# Editing a minibinder against a Thermodesulfobium cupin

The target is the Cupin 2 conserved barrel domain protein from Thermodesulfobium.

Target sequence: MAKIGNSFEVENKKMEVDGAKGASIRWLITPEDGAPNFAMRMITIEPNGQSPAHSHDFEHEMFVLEGEATVVSDNSETKVSEGSFIFIKPGEFHTVKNTGTKVCRFLCMVPNYSIK

Starting binder: SEERELEGLLVRLTRMMRSAVRFAEFKKRQGNPEDADLIRAAARHYARNLRRYKETRRELERVRAERARQ

All structures and binding changes here are computed, and none is confirmed by measurement.

## Design 1: E to R at position 2, M to E at position 16, R to A at position 22

These three edits in the binder's first helix are scored together. Predicted verdict: a gain.

Like the methionine, E16 rests against target S55, H56 and G91, but it adds a hydrogen bond to S55, a plausible benefit that is not isolated here. A22 gives up a salt bridge to target D74, and position 2 makes no lasting contact either way. Elsewhere, binder R44 gains a salt bridge to target D18, while binder R12 loses one to target D57. This design becomes the baseline.

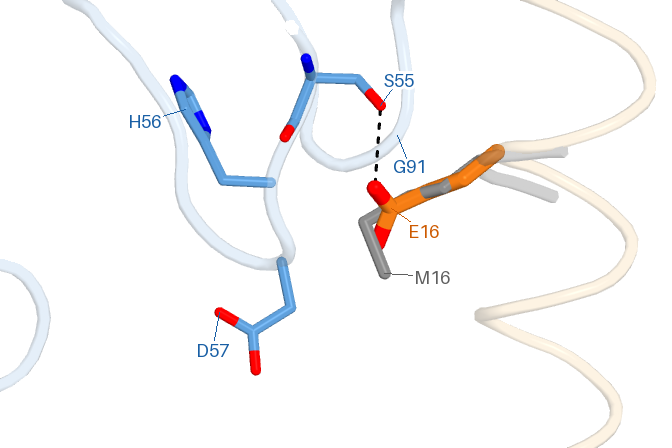
M to E at position 16, with the old side chain gray, the new one orange, and target S55, H56, D57 and G91 blue. Dashes in these pictures mark polar contacts in a single prediction; only those that persist from model to model count as bonds in the text.

## Design 2: R to L at position 12, S to G at position 19

As a result of these edits, predicted affinity is gained.

L12 settles against target D57, which the arginine only grazed. G19 surrenders hydrogen bonds to target D74 and the F93 backbone, but binder R15 now bonds to the target's G91 backbone and lies against E92. Removing a side chain may let the first helix seat differently. Both edits join the baseline.

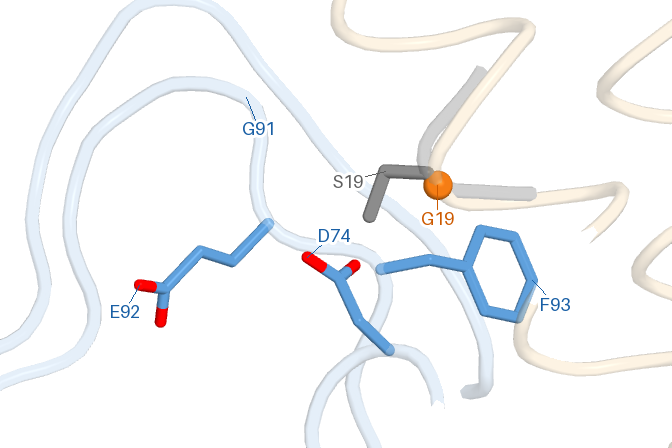
S to G at position 19, with target D74, G91, E92 and F93.

## Design 3: L to F at positions 12 and 38, R to K at position 44

Swapping in F12, F38 and K44 is predicted to leave a much weaker binder.

The complex cannot be modelled reliably, so the new contacts are unknown. In the baseline, L38 on the second helix fits against target Q50, T95 and K97. A rigid ring might crowd that site, though either accompanying edit could also be responsible.

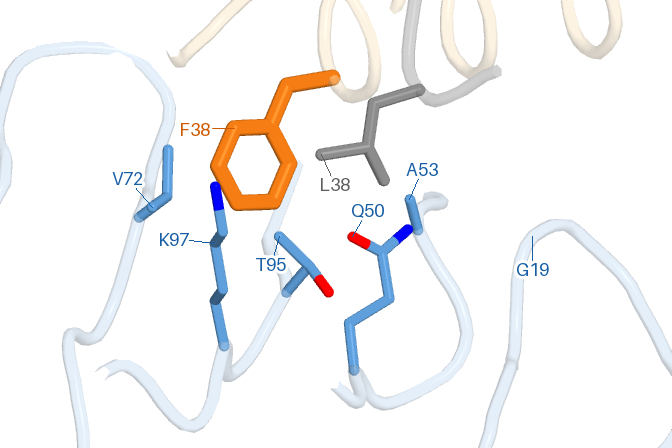
L to F at position 38, with target Q50, T95 and K97.

## Design 4: E to R at position 16, D to Q at position 35, R to K at position 44

R16, Q35 and K44 are scored together. Predicted verdict: a large loss.

No dependable binding mode emerges. The edits reverse the charge beside target S55, remove the acid paired with target K97 and shorten the partner of target D18. Any of these could matter, and none is kept.

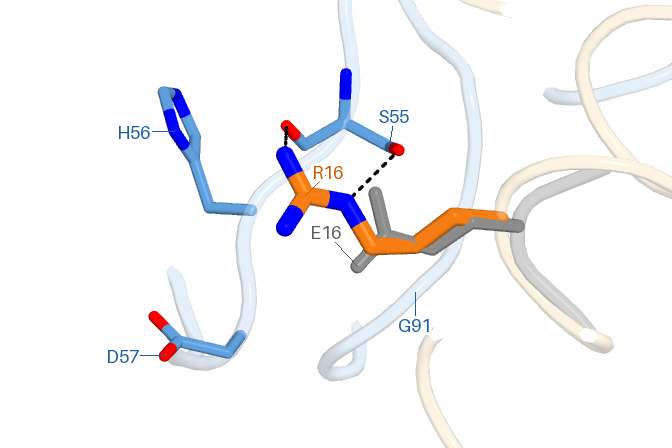
E to R at position 16, with target S55, H56, D57 and G91.

## Design 5: A to Y at position 22, D to Y at position 35

As a result of the two tyrosines, much predicted affinity is lost.

The binder's placement becomes uncertain. Y22 may be too bulky where alanine met target D74 and N75, and neutral Y35 cannot replace the salt bridge to target K97.

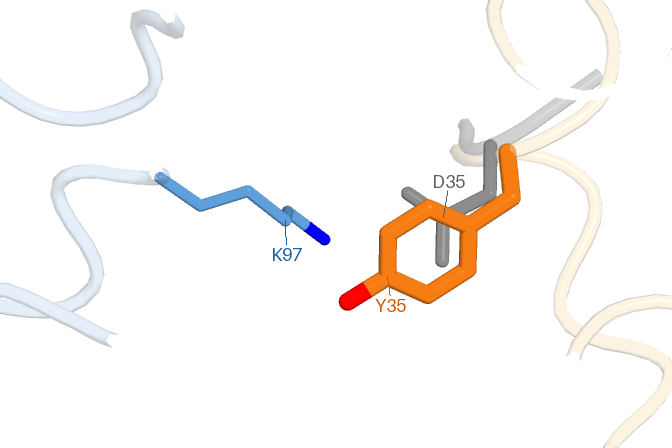
D to Y at position 35, overlaid on the baseline pose beside target K97.

## Design 6: A to R at position 36

Swapping in R36 is expected to weaken binding.

Neither residue at this second-helix position touches the target consistently. Binder A22 loses contact with target N75, but the contacts offer no clear explanation. Alanine stays.

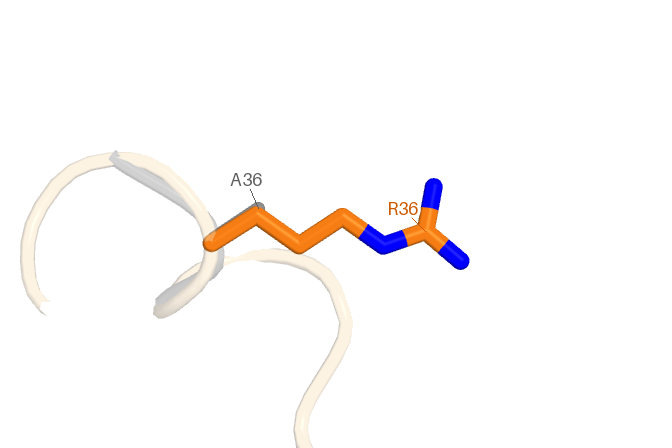
A to R at position 36, with no target residue near enough to draw.

## Design 7: A to S at position 22, L to I at position 38

S22 and I38 are scored together. Predicted verdict: a large loss.

S22 only brushes target D74 and N75, where alanine sat closely. I38 keeps target Q50 but trades T95 and K97 for A53. Isoleucine branches nearer the backbone than leucine, so it may reach that target strand poorly. Binder R15 also loses its hydrogen bond to target G91. The effects of the two edits cannot be separated.

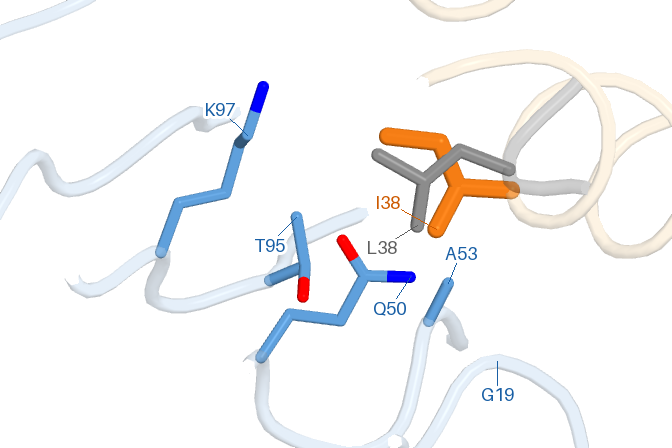
L to I at position 38, with target Q50, A53, T95 and K97.

## Design 8: L to Q at position 12

As a result of this edit, predicted affinity is essentially neither gained nor lost.

Glutamine lies against target D57 as leucine does, suggesting that this contact does not require a hydrophobic side chain. The baseline keeps L12.

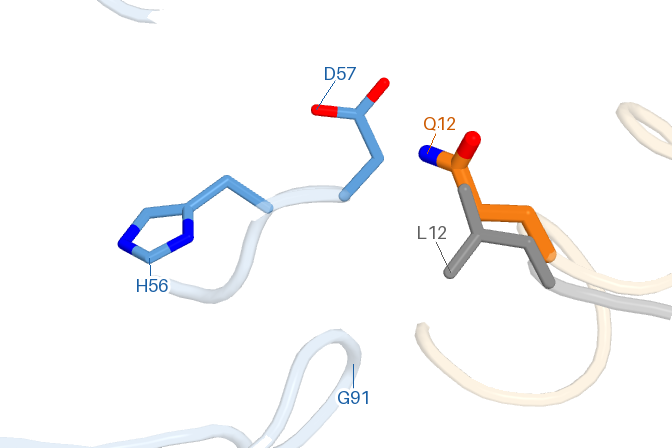
L to Q at position 12, with target H56, D57 and G91.

## Design 9: L to V at position 38, R to Q at position 44

Swapping in V38 and Q44 is predicted to leave a far weaker binder.

The shorter valine meets target G19, Q50 and A53 but misses T95 and K97, echoing the isoleucine. Uncharged Q44 loses the salt bridge to target D18 and finds no stable replacement. Both changes plausibly loosen the second helix's hold.

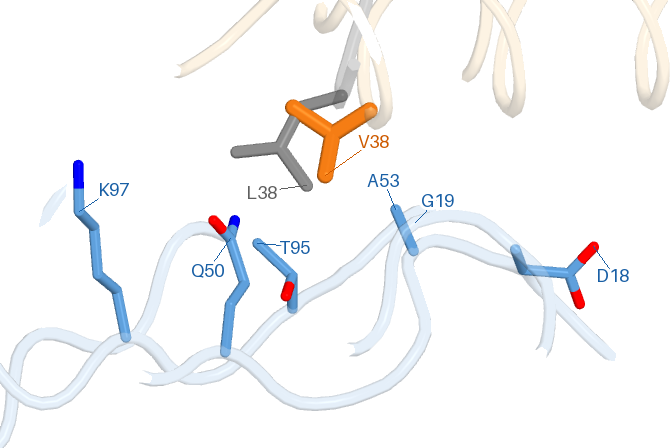
L to V at position 38, with target G19, Q50, A53, T95 and K97.

## Design 10: E to S at position 16

S16 is scored alone. Predicted verdict: a large loss.

Serine still hydrogen-bonds to target S55, but lacks glutamate's close fit along S55, H56 and G91. Binder R15 also loses its bond to the target's G91 backbone. A hydrogen bond alone therefore seems insufficient: the side chain probably needs enough length to cover these loops.

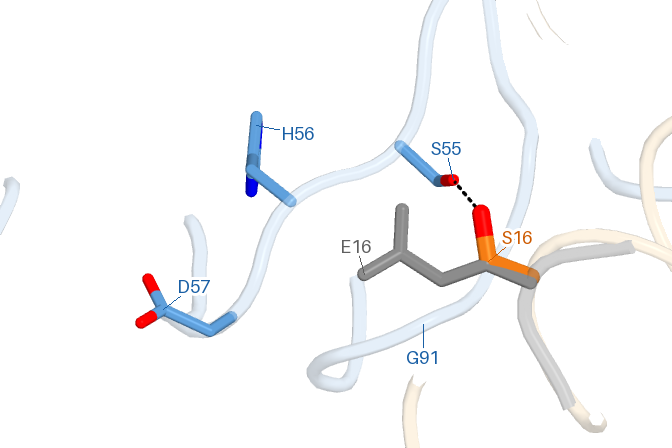
E to S at position 16, with target S55, H56, D57 and G91.

## Design 11: R to K at position 15, N to H at position 49

As a result of these edits, predicted affinity is lost.

R15 engages target D74 through a salt bridge, G91 through a backbone hydrogen bond, and E92 through packing. K15 still touches target G91 but bonds to the P90 backbone instead. Lysine's single amine may be unable to serve as many partners as arginine's broad tip. H49, which loses a glancing contact with target S55, could also contribute. Binder R48 gains a salt bridge to target D18, but the baseline stands.

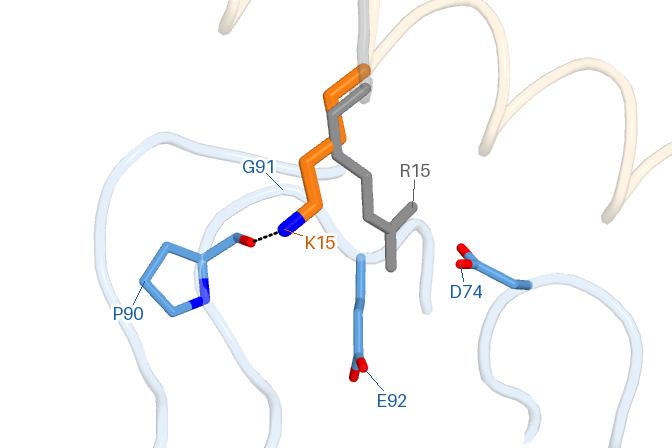
R to K at position 15, with target D74, P90, G91 and E92.

## Design 12: N to T at position 49

Swapping in T49 is predicted to leave a stronger binder.

The asparagine skimmed target S55, and threonine has no persistent target contact, so the benefit is probably indirect. Neighbouring binder R48 forms a salt bridge with target D18. That may help, although the same bridge appears in design 11 without a net gain. T49 joins the baseline.

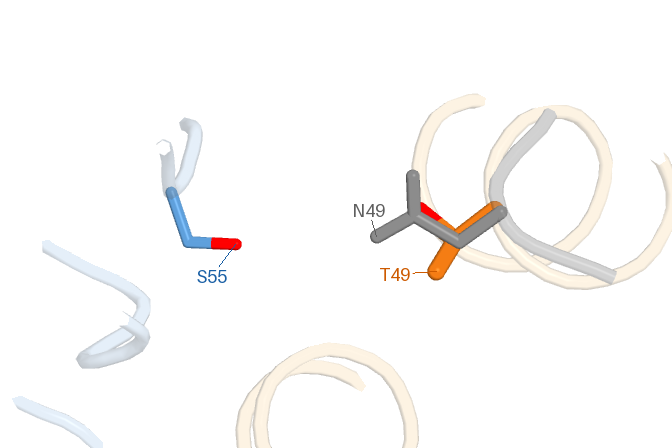
N to T at position 49, with target S55.

## Design 13: A to E at position 20, D to N at position 35

E20 and N35 are scored together. Predicted verdict: a large loss.

The binder cannot be placed with confidence. Glutamate would bring bulk and charge to where A20 meets the ring of target F93. Asparagine preserves aspartate's shape but removes the charge that pairs with target K97. Either could be costly.

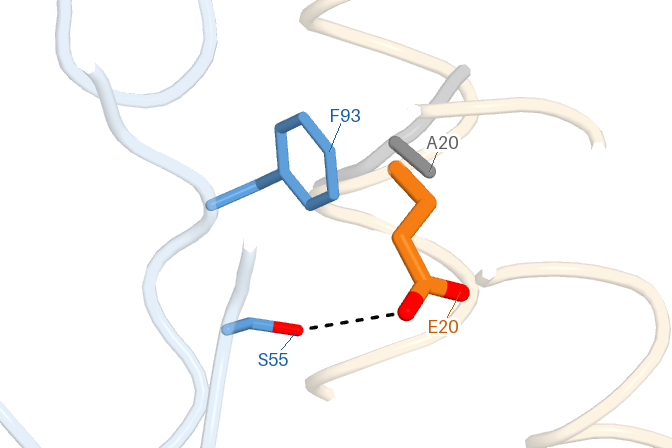
A to E at position 20, with target S55 and F93.

## Design 14: E to Q at position 16, F to E at position 26

As a result of this pair, predicted affinity falls sharply.

The modelled complex is too uncertain to read. Baseline F26 spreads over target V72, N75, S76 and E77, so a glutamate would give up that aromatic surface and might repel E77. The milder change to Q16 is not tested alone.

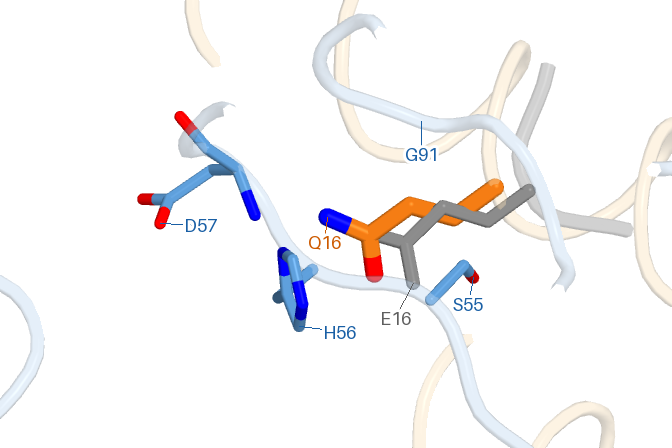
E to Q at position 16, with target S55, H56, D57 and G91.

## Design 15: F to L at position 23, K to R at position 27, A to Q at position 41

Swapping in L23, R27 and Q41 is expected to weaken binding greatly.

Only the baseline offers clues, since no trustworthy complex results. Leucine may underfill the site F23 occupies among target V72, D74, F93 and T95. R27 alters a residue that pairs with target E77 near the like-charged K97, and Q41 adds bulk beside target D18 and G19.

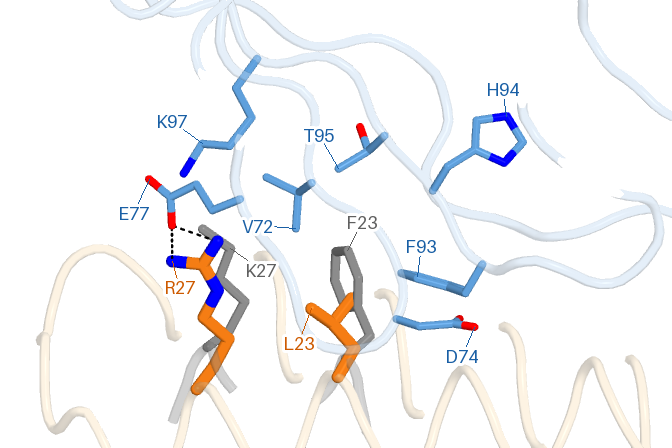
F to L at position 23 and K to R at position 27, with target V72, D74, E77, F93, T95 and K97.

## Design 16: F to A at position 23, F to D at position 26, L to M at position 38

A23, D26 and M38 are scored together. Predicted verdict: a large loss.

The binding mode is unresolved. Removing both rings around target V72 probably strips away much of the hydrophobic interface, so little can be concluded about M38.

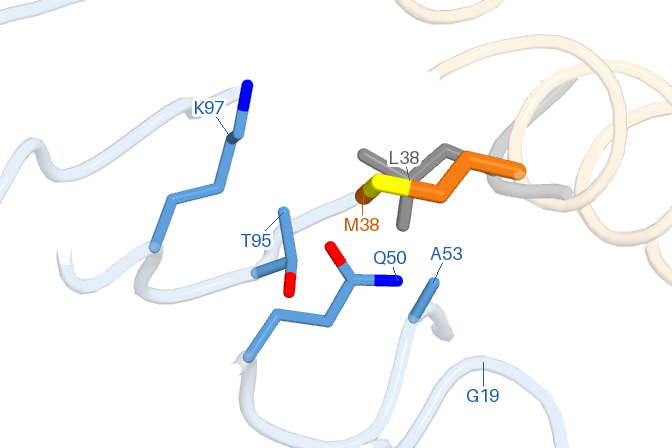
L to M at position 38, overlaid on the baseline pose beside target Q50, T95 and K97.

## Design 17: E to M at position 16, L to F at position 38

As a result of these edits, much predicted affinity is lost.

No reliable pose is found. Methionine lacks glutamate's hydrogen bond to target S55, yet the starting design accommodates it. Suspicion falls more on F38, shared with design 3, though neither design isolates it.

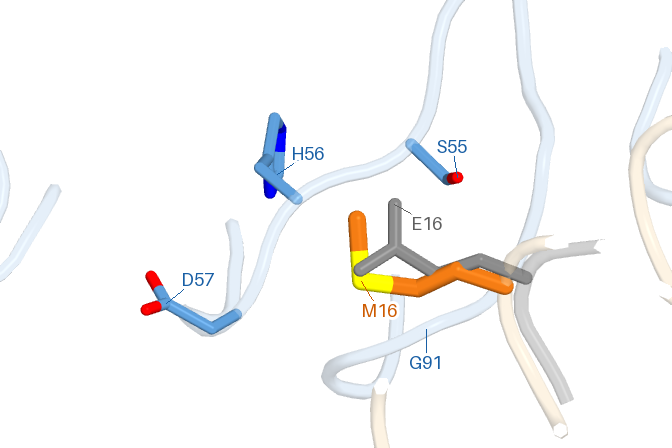
E to M at position 16, with target S55, H56, D57 and G91.

## Design 18: A to Y at position 41

Swapping in Y41 is predicted to leave a much weaker binder.

Tyrosine presses against target D18 and G19, which alanine hardly reached. However, binder A20, D37 and L38 lose their respective contacts with target F93, Q50 and K97. The ring seems to act as a wedge, gaining local contact at the expense of the wider fit.

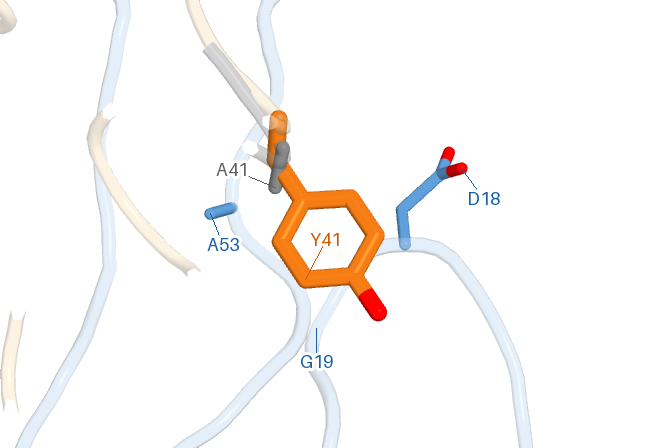
A to Y at position 41, with target D18, G19 and A53.

## Design 19: G to H at position 19, A to L at position 20

H19 and L20 are scored together. Predicted verdict: a large loss.

The prediction settles on no clear arrangement. Both small baseline residues face target F93, and enlarging them together may hold the first helix away from the surface.

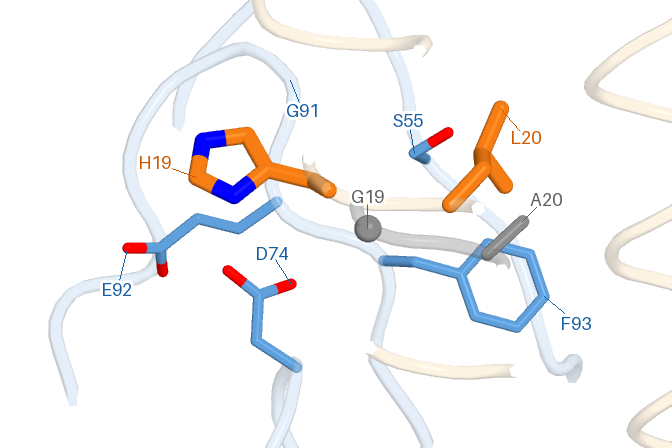
G to H at position 19 and A to L at position 20, with target S55, D74, G91, E92 and F93.

## The final binder and what the target wants

Design 12 is the best overall, with far better predicted binding than the start and a confidently modelled interface. It carries forward R2, L12, E16, G19, A22 and T49.

Final binder: SRERELEGLLVLLTREMRGAVAFAEFKKRQGNPEDADLIRAAARHYARTLRRYKETRRELERVRAERARQ

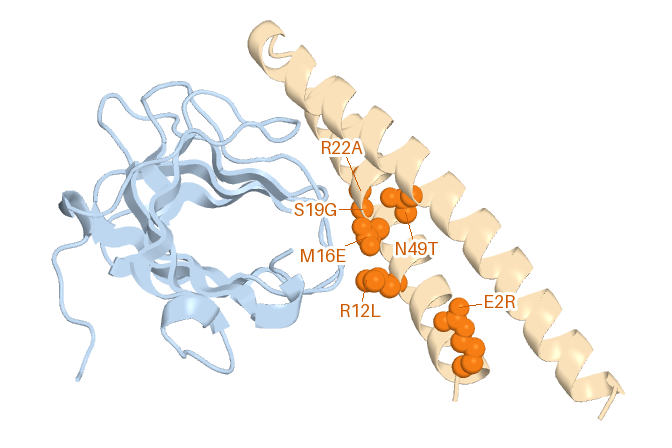
The final complex, with the target pale blue, the binder pale orange and side chains that differ from the start as orange spheres.

The predictions favor a hydrophobic centre over the target's strands: aromatic binder residues at 23 and 26 around target V72, and leucine at 38 reaching target T95 and K97. Binder A20, A42 and H45 gather around target F93, and small residues at binder positions 19, 20, 22 and 41 appear to permit a close approach.

Around that centre, they favor a long, hydrogen-bonding glutamate at 16 against target S55 and arginine at 15 beside target G91. Complementary charges complete the interface: binder K27 with target E77, binder D35 with target K97, and binder R44 and R48 with target D18. Position 12 accepts leucine or glutamine, and threonine is preferred at 49.

The clearest things to avoid, each predicted from a single edit, are serine at 16, tyrosine at 41 and, less severely, arginine at 36. Combined edits also argue, with less certainty about each position, against removing the rings at 23 and 26, reshaping L38, neutralizing D35 or enlarging the binder's G19 and A20.